# Side-chain replacements in a minibinder against an Rsd/AlgQ anti-sigma factor

The binder covers a mostly helical surface of an Rsd/AlgQ family anti-sigma factor from a gammaproteobacterium. Hydrophobic side chains form a patch there, bordered by acidic and neutral polar groups.

Target sequence: MNDDYQYRISNWLGLRQKLLVKIVEIDKITTENLNTTSSQEKINSFCQYLIDYISSGHFEIYHRLMETLENQSPLALDKINRILNSIQDSTDIAVEFNDQYDMHNSKEIDALFRQRLSDLTESLAERFEMEDLLFDHCTNHYGQSLTA

Starting binder, 94 residues: MVEELEELLELLKELKEYFPTDPEKVIELLEKIEERIKEIKESGEFSPYKVRKVSQFYRLFRGRFLRGTGPESLKENIIDDMISIVKILIEENR

Predicted starting complex, target first:
């Protein structure tokens, strides 16, 4: 695995860590303080890191991981497809959250905010597990090729 | 109906041409692209997986564009990936 690839993975995991910090911050918003300036700033910042992380995965990381998967067995390809479908489901939830609460869409913060945030954070936890499985699968094959 | 996909492809090529230099034109194009993607999704005629991907990528681009954040090259990559997916959809339905 070359230095550019390792650098991109490191940056991607750095974005994940920043997103996790933002999850902790946004989780402090209550129904009583939902429409304050402070809460709007937290929502805006969270959405920025959310979309940055999702975009980095789709447009910088997954392509490169998938390039290592030539000559996979049908069972391995089926497992990989299930991982990718789960990631796609998680992306739907993320973009719906961003579209609903992006200040530039002039949408009001509604009564469902806490439920939608809970659904999103649960989905993100599952996403991180699926991404870790994809990464481990791809790097294990790459590392084996280098040692042969 | 391949014609719907070809119309979307031309809008995405225009988006690539005018981004980032003409933000007012970009906004106009995003409205047309969103409408076309919605129609294509509602038709149910094309690969659900690929149509869903184009819709997701459009929404990622739109979110980043409206915020004015992140590198221009990443936003350009999103446009390129959408174009690639739509081209594949066209070939699948010829």
């Amino acid at each position: 695995m070359n230095d550019d690839y390792q650098y991109r993975i490191s940056n991607w995991l750095g974005l994940r860590q920043k997103l996790l910090v933002k999850i902790v911050e946004i989780d402090k918003i209550t129904t009583e303080n939902l429409n304050t300036t402070s809460s709007q700033e937290k929502i805006n910042s969270f959405c920025q890191y959310l979309i940055d992380y999702i975009s980095s995965g789709h447009f910088e990381i997954y392509h490169r991981l998938m390039e290592t998967l030539e000559n996979q067995s049908p069972l391995a390809l089926d497992k990989i497809n299930r991982i990718l479908n789960s990631i796609q489901d998680s992306t739907d939830i993320a973009v719906e959250f961003n579209d609903q609460y992006d200040m530039h869409n002039s949408k009001e913060i509604d009564a469902l905010f806490r439920q939608r945030l809970s659904d999103l954070t649960e989905s993100l936890a599952e996403r991180f597990e699926m991404e870790d499985l994809l990464f481990d699968h791809c790097t294990n094959h790459y590392g084996q090729s280098l040692t042969a | 109906m391949v014609e719907e996909l070809e119309e979307l492809l031309e809008l995405l090529k225009e988006l690539k041409e005018y981004f980032p230099t003409d933000p007012e034109k970009v906004i106009e194009l995003l409205e047309k692209i969103e409408e076309r993607i919605k129609e294509i999704k509602e038709s149910g005629e094309f690969s659900p997986y690929k149509v869903r991907k184009v819709s997701q990528f459009y929404r990622l681009f739109r979110g980043r564009f409206l915020r004015g954040t992140g590198p221009e090259s990443l936003k350009e990559n999103i446009i390129d990936d959408m174009i690639s997916i739509v081209k594949i959809l066209i070939e699948e339905n010829r």

The target's patch comprises Ile51, Ile54, Phe59 and Val95, and its acidic border includes Asp52, Asp89, Asp92, Glu96, Asp99 and Asp102. The binder meets this surface mainly through helices 3 and 4.

All structures and outcomes here come from computation, and none has been tested experimentally. Each candidate is built from and compared with the parent, the best design so far. Replacements always refer to the binder.

## Tyr49→Phe, Leu60→Gln and Asp81→Glu

In the parent, Tyr49 contacts target Gln88, Leu60 sits in the hydrophobic patch, and Asp81 lies against target Phe59. Replacing all three is predicted to be strongly deleterious. No reliable binding arrangement emerges. Burying a polar glutamine in the patch is a plausible cause, although the replacements cannot be separated here.

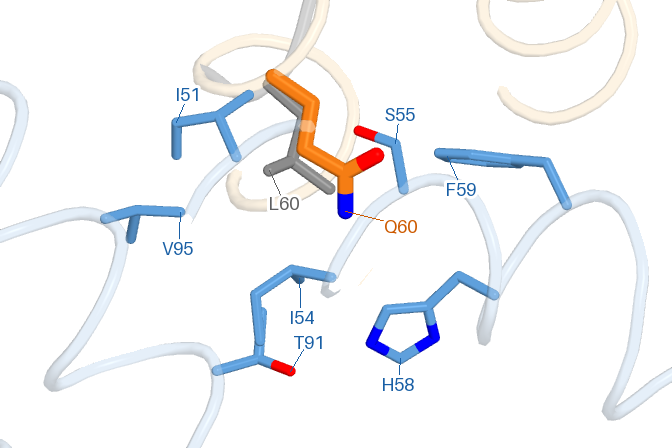
Leu60→Gln, overlaid on the parent's pose near target Ile51, Ile54, Phe59 and Val95, with the old side chain gray, the new one orange and target residues blue. Dashes in these pictures mark polar contacts in a single prediction; some don't hold up in repeat predictions, and the text doesn't count them.

## Tyr49→Phe

Tyr49 rests against target Gln88 and forms a backbone hydrogen bond with it. Removing only its hydroxyl is predicted to be neutral, and the parent stays. Phe49 keeps the packing without the hydrogen bond, suggesting that the ring suffices and that this replacement alone does not explain the previous result.

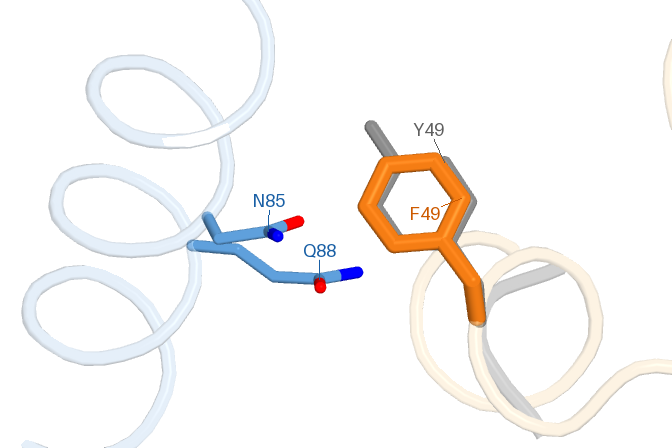
Tyr49→Phe beside target Asn85 and Gln88.

## Phe57→Ile

Phe57, on helix 3, lies against target His58 and Phe59. The isoleucine candidate underperforms in silico, and its placement is uncertain. A shorter, branched side chain probably cannot reproduce the broad contact that a flat ring makes with these aromatic neighbors.

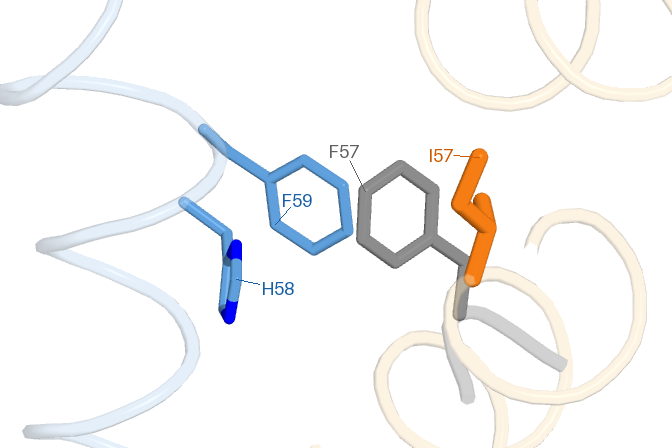
Phe57→Ile beside target His58 and Phe59.

## Arg52→Tyr, Gln56→Thr and Arg59→Tyr

Arg52 forms salt bridges with target Asp89 and Asp92, Gln56 hydrogen-bonds to target Gln88 and Asp92, and Arg59 pairs with target Glu96 and Asp99. The combination is computed to be highly unfavorable. The candidate finds no dependable pose, possibly because it sheds positive charge and hydrogen-bonding reach along the acidic border.

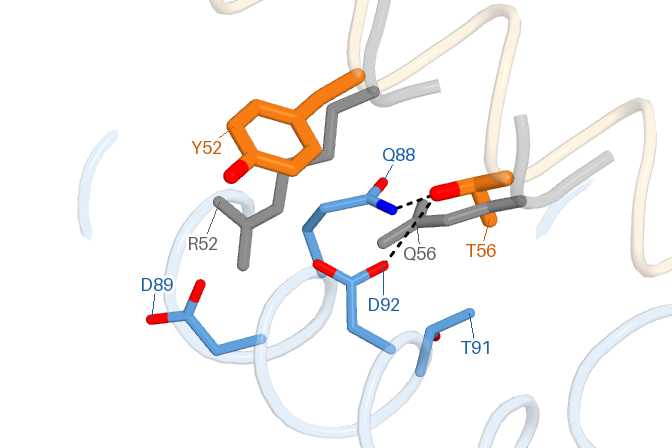
Arg52→Tyr and Gln56→Thr near target Gln88, Asp89, Thr91 and Asp92.

## Leu60→Ile

Leu60 touches target Ile51, Ile54, Phe59 and Val95. Its isomer is predicted to be harmless, but does not displace the parent. Ile60 contacts target Ile54, Ser55 and Phe59, while some binder contacts around Leu66, Arg67 and Thr69 disappear. The patch apparently accepts another aliphatic shape of the same size.

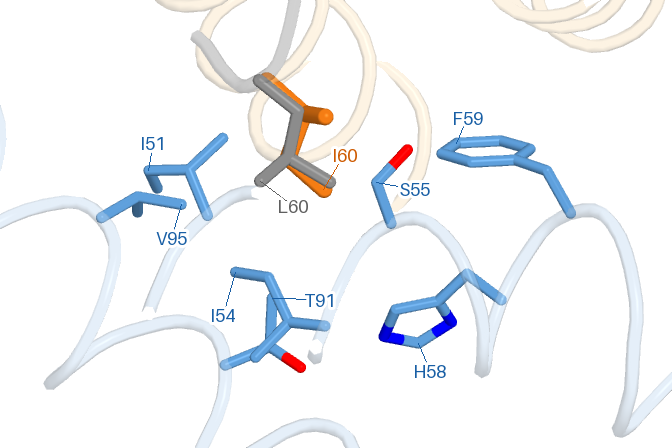
Leu60→Ile among target Ile51, Ile54, Ser55, Phe59 and Val95.

## Arg52→Leu, Leu60→Ile and Ile78→Met

Here the parent's Arg52 pairs with target Asp89 and Asp92, while Leu60 and Ile78 both touch target Phe59. The candidate underperforms severely in silico, with no trustworthy docking. Since Ile60 is tolerated alone, suspicion falls on the lost charge, the methionine or their combination with it.

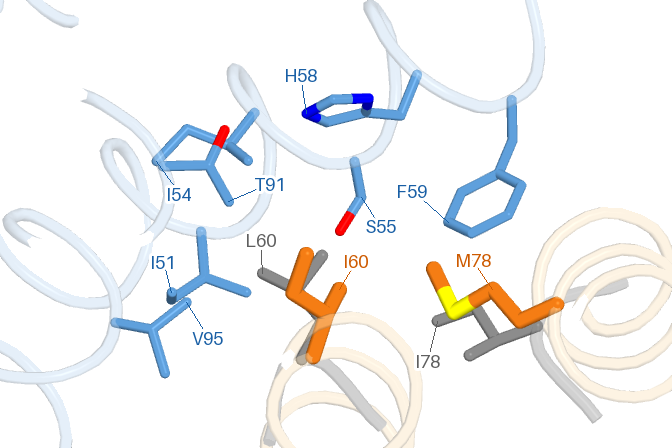
Leu60→Ile and Ile78→Met near target Ile51, Ile54 and Phe59.

## Leu60→Trp and Arg67→Trp

Leu60 occupies the patch, and Arg67 hydrogen-bonds to target Asn44 and Asn98 while pairing with target Asp102. Introducing tryptophan at both positions is predicted to be very harmful. The complex is no longer well defined. The bulky ring may crowd the patch, and tryptophan cannot replace arginine's salt bridge.

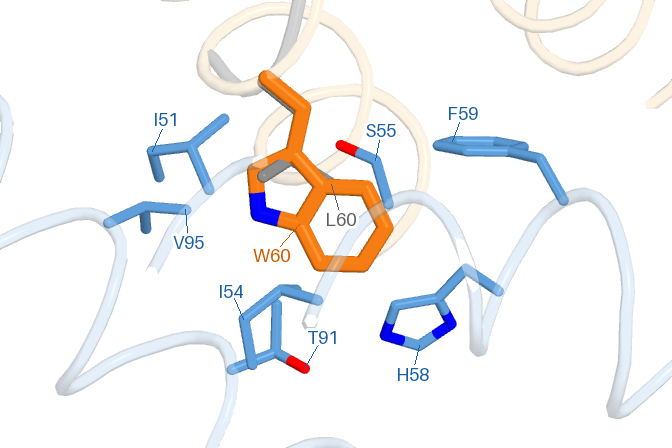
Leu60→Trp, overlaid on the parent's pose among target Ile51, Ile54, Phe59 and Val95.

## Arg62→Lys

Arg62 hydrogen-bonds to target Asn105. Lysine makes no appreciable difference in silico, so the parent is retained. Lys62 has no persistent target contact, and binder Leu66 and Thr69 also lose interactions, which suggests that these peripheral contacts contribute little.

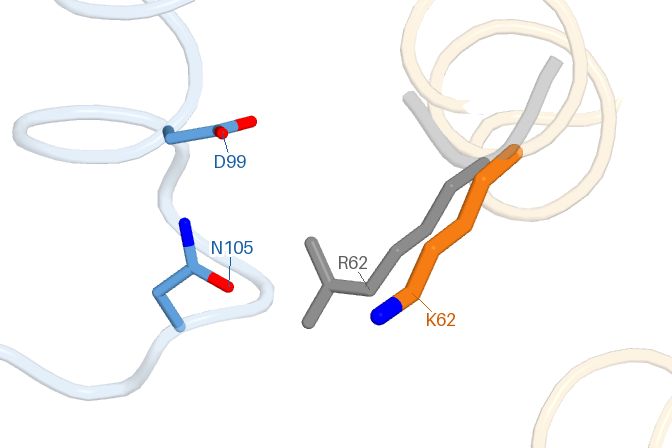
Arg62→Lys near target Asp99 and Asn105.

## Gly63→Ser

Gly63, within helix 3, only grazes target Asn98 and Asp102. Serine is predicted to be beneficial, and this candidate becomes the parent. Ser63 gains a hydrogen bond to target Asn98, although binder Leu66 loses target His104 and Arg67 loses target Cys47. A small hydroxyl may suit this polar gap, and replacing glycine may also steady the helix.

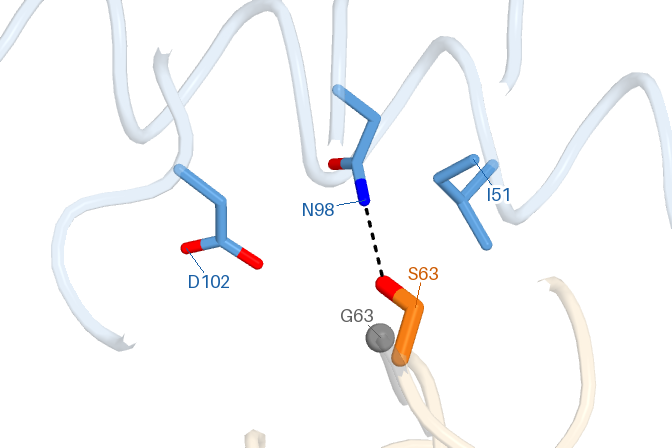
Gly63→Ser near target Ile51, Asn98 and Asp102.

## Arg64→Gln and Ile78→Gln

Arg64 touches target Ile51 and Ser55 and forms a salt bridge with target Asp52; Ile78, on helix 4, contacts target Phe59. The double replacement outperforms the parent by a wide margin in silico, and both glutamines are carried forward.

Gln64 stays against target Ile51 and hydrogen-bonds to target Asp52 and Ser55, while Gln78 keeps the contact with target Phe59. Binder Thr69 now touches target Gln48 and also bonds to target Asp52. This hydrogen-bond network may fit better than the salt bridge, but neither replacement is tested alone.

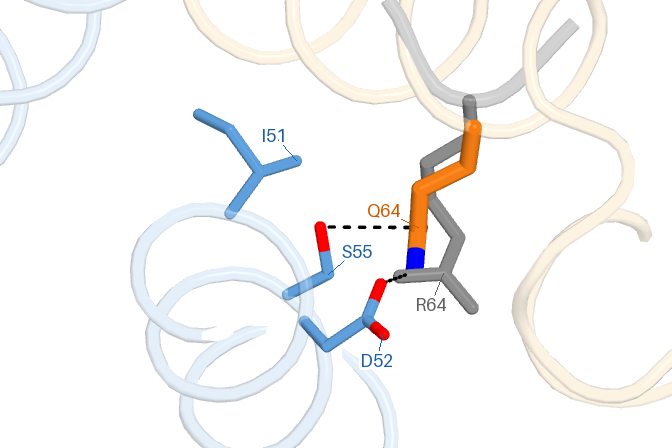
Arg64→Gln beside target Ile51, Asp52 and Ser55.

## Lys53→Ile and Ser63→Asp

In the new parent, Lys53 only brushes target Gln88, and Ser63 makes light contact with target Ile51, Asn98 and Asp102. This pair is computed to be strongly unfavorable. No clear pose results. Aspartate would bring negative charge close to target Asp99 and Asp102, so repulsion is a reasonable guess, though Ile53 may contribute.

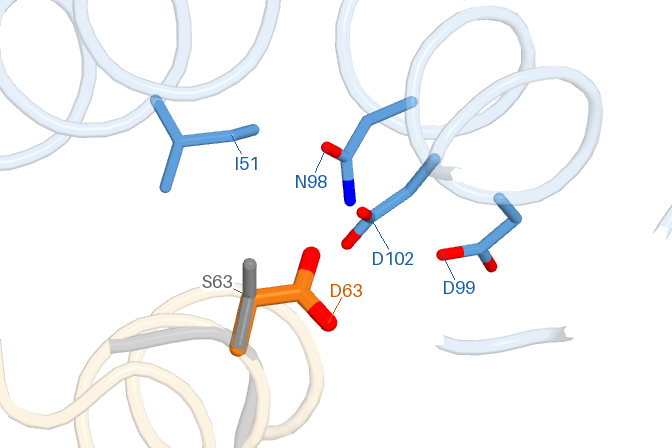
Ser63→Asp, overlaid on the parent's pose near target Asn98, Asp99 and Asp102.

## Arg52→Leu

Arg52 lies against target Gln88 and bridges to target Asp89 and Asp92. On its own, leucine is predicted to be deleterious. Leu52 hardly reaches target Gln88 and Asp92, and a new contact between binder Leu74 and target Ser56 does not compensate. The acidic pair appears to favor a long, positively charged partner.

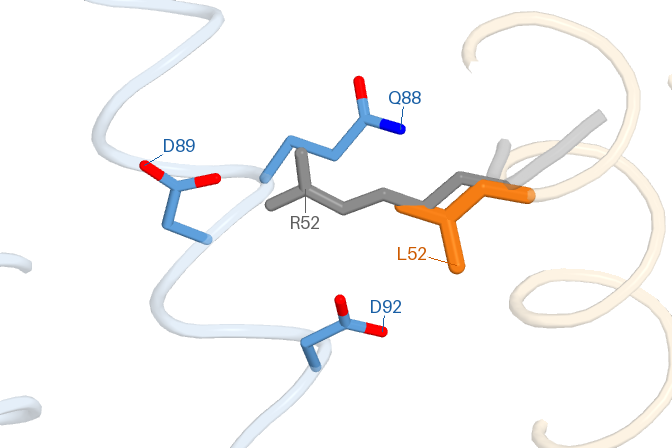
Arg52→Leu facing target Gln88, Asp89 and Asp92.

## Lys53→Gln

Lys53 has only a glancing contact with target Gln88. The replacement is predicted to be neutral and is not adopted. Gln53 remains just as marginal, and binder Gln56 loses its packing against target Asp92. Positive charge seems dispensable at this position.

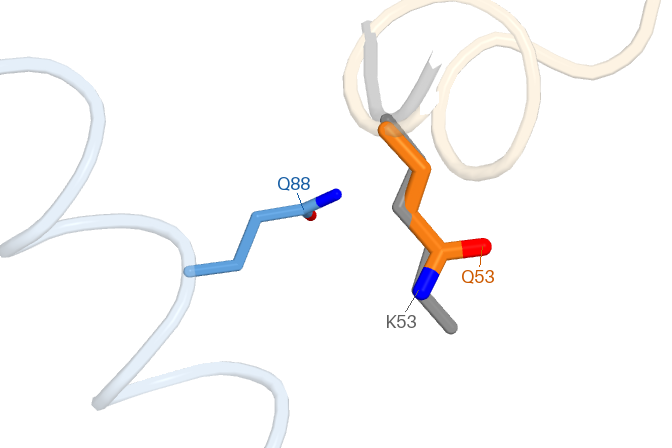
Lys53→Gln near target Gln88.

## Arg52→Gln and Gln64→Lys

Arg52 pairs with target Asp89 and Asp92, and Gln64 hydrogen-bonds to target Asp52 and Ser55. Changing both is predicted to be markedly harmful. Gln52 keeps a hydrogen bond to target Asp92 but forms no salt bridges. Lys64 pairs with target Asp52 and drops the bond to target Ser55, while binder Thr69 and Leu74 lose contacts. Either replacement could be responsible; the new salt bridge apparently does not offset what is lost.

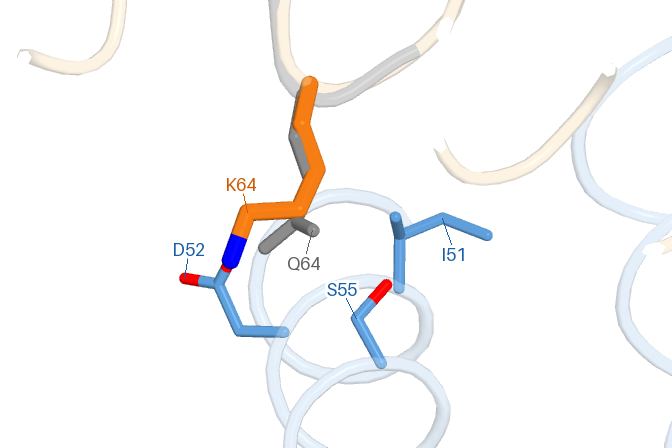
Gln64→Lys beside target Ile51, Asp52 and Ser55.

## Phe57→Leu, Arg59→Glu and Arg67→Met

Phe57 contacts target His58 and Phe59, Arg59 pairs with target Glu96 and Asp99, and Arg67 pairs with target Asp102. The candidate falls far short of the parent in silico and cannot be placed reliably. It removes an aromatic ring, reverses one charge facing the acidic border and deletes another, any of which could be costly.

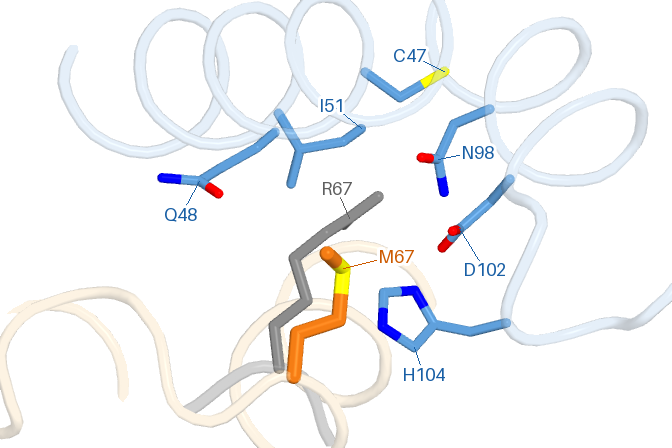
Arg67→Met, overlaid on the parent's pose near target Gln48, Asn98 and Asp102.

## Phe57→Leu and Arg59→Leu

Phe57 meets the target's aromatic pair, while Arg59 lies across target Val95 to reach target Glu96 and Asp99. Leucine at both positions is computed to be highly unfavorable. The binding mode is unresolved even with Arg67 intact and no added negative charge. Losing the ring, the salt bridges or both is the likely cause.

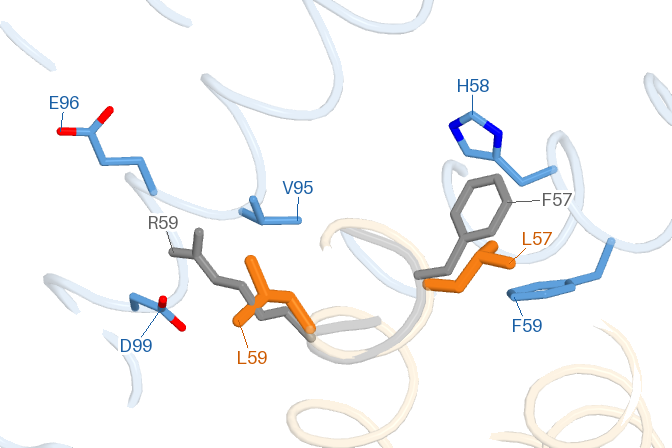
Phe57→Leu and Arg59→Leu near target His58, Phe59, Val95, Glu96 and Asp99.

## Leu60→Met, Asp81→Gln and Leu89→Ile

Leu60 fills the patch, Asp81 touches target Phe59 and hydrogen-bonds to target His63, and Leu89 has no lasting target contact. Together the replacements are predicted to be helpful, and all three pass into the new parent.

Met60 contacts target Ile51, Ile54, Ser55, His58 and Phe59, giving up target Val95. Gln81 keeps target Phe59 without the hydrogen bond, and Ile89 stays off the interface. Binder Arg52 gains a bond to the backbone of target Gln88. Flexible methionine may follow the patch better, and Gln81 removes a negative charge near an acidic target, but individual credit cannot be assigned.

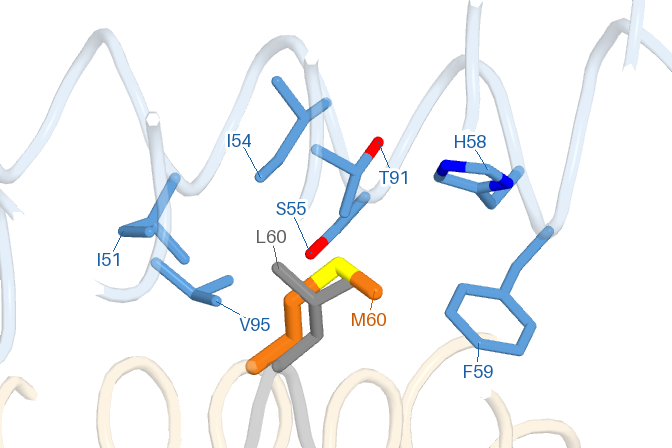
Leu60→Met among target Ile51, Ile54, Ser55, His58 and Phe59.

## Tyr49→Phe, Lys53→Gln and Leu74→Phe

Tyr49 and Lys53 both touch target Gln88, and Leu74, on helix 4, rests against target Ser55, Phe59 and Glu60. This candidate is predicted to be strongly deleterious. Phe49 holds on to target Gln88 and Gln53 only skims it. Phe74 contacts target Ser55 and Ser56, while binder Met60 loses target His58 and Phe59. The first two replacements are each neutral on earlier parents, so the larger ring at 74 is the main suspect, perhaps pushing the binder off the patch.

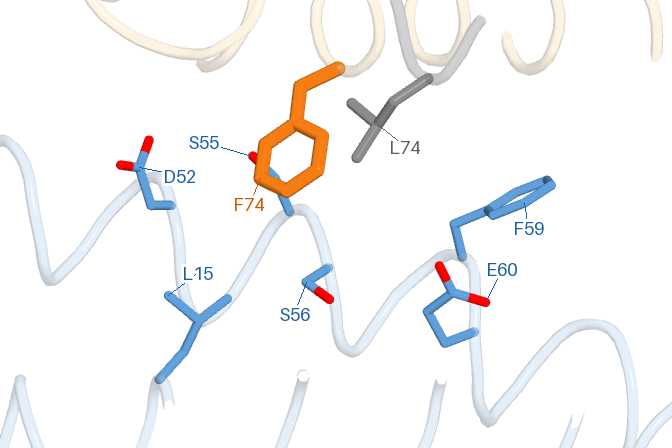
Leu74→Phe near target Ser55, Ser56, Phe59 and Glu60.

## The resulting design

The best design carries Leu60→Met, Gly63→Ser, Arg64→Gln, Ile78→Gln, Asp81→Gln and Leu89→Ile. It greatly outperforms the starting binder in silico, with a confidently predicted interface.

Final binder sequence: MVEELEELLELLKELKEYFPTDPEKVIELLEKIEERIKEIKESGEFSPYKVRKVSQFYRMFRSQFLRGTGPESLKENQIDQMISIVKIIIEENR

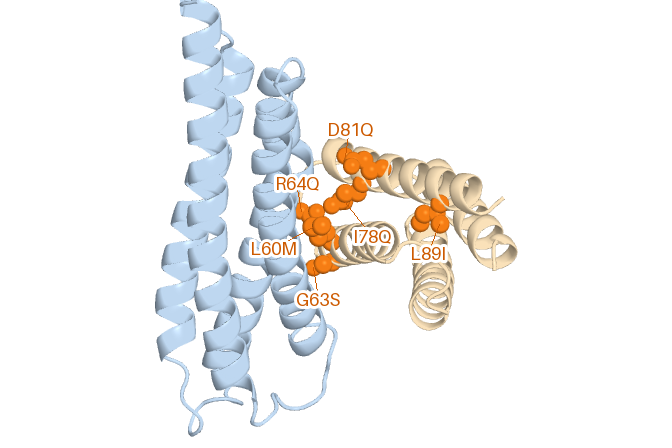
The final complex, with the target pale blue, the binder pale orange and side chains that differ from the start shown as orange spheres.

## What this target wants from a binder

The predictions favor a hydrophobic center built around target Phe59: an aromatic ring at binder position 57, a medium-sized aliphatic side chain such as methionine at 60, and leucine at 74. Binder Gln78 and Gln81 flank the same target ring.

Along the acidic border, they favor keeping binder arginines at 52, 59 and 67, with direct evidence only for 52. Neutral hydrogen-bonding groups complete the modelled interface: binder Gln56 at target Gln88 and Asp92, Ser63 at target Asn98, and Gln64 with Thr69 around target Asp52. Binder positions 49, 53 and 62 tolerate conservative single replacements.

The computed results argue against losing the ring at 57 or the charge at 52. Less directly, because these replacements appear only in combinations, they also discourage glutamine or tryptophan at 60, a bulky ring at 74, and acidic side chains at 59 or 63.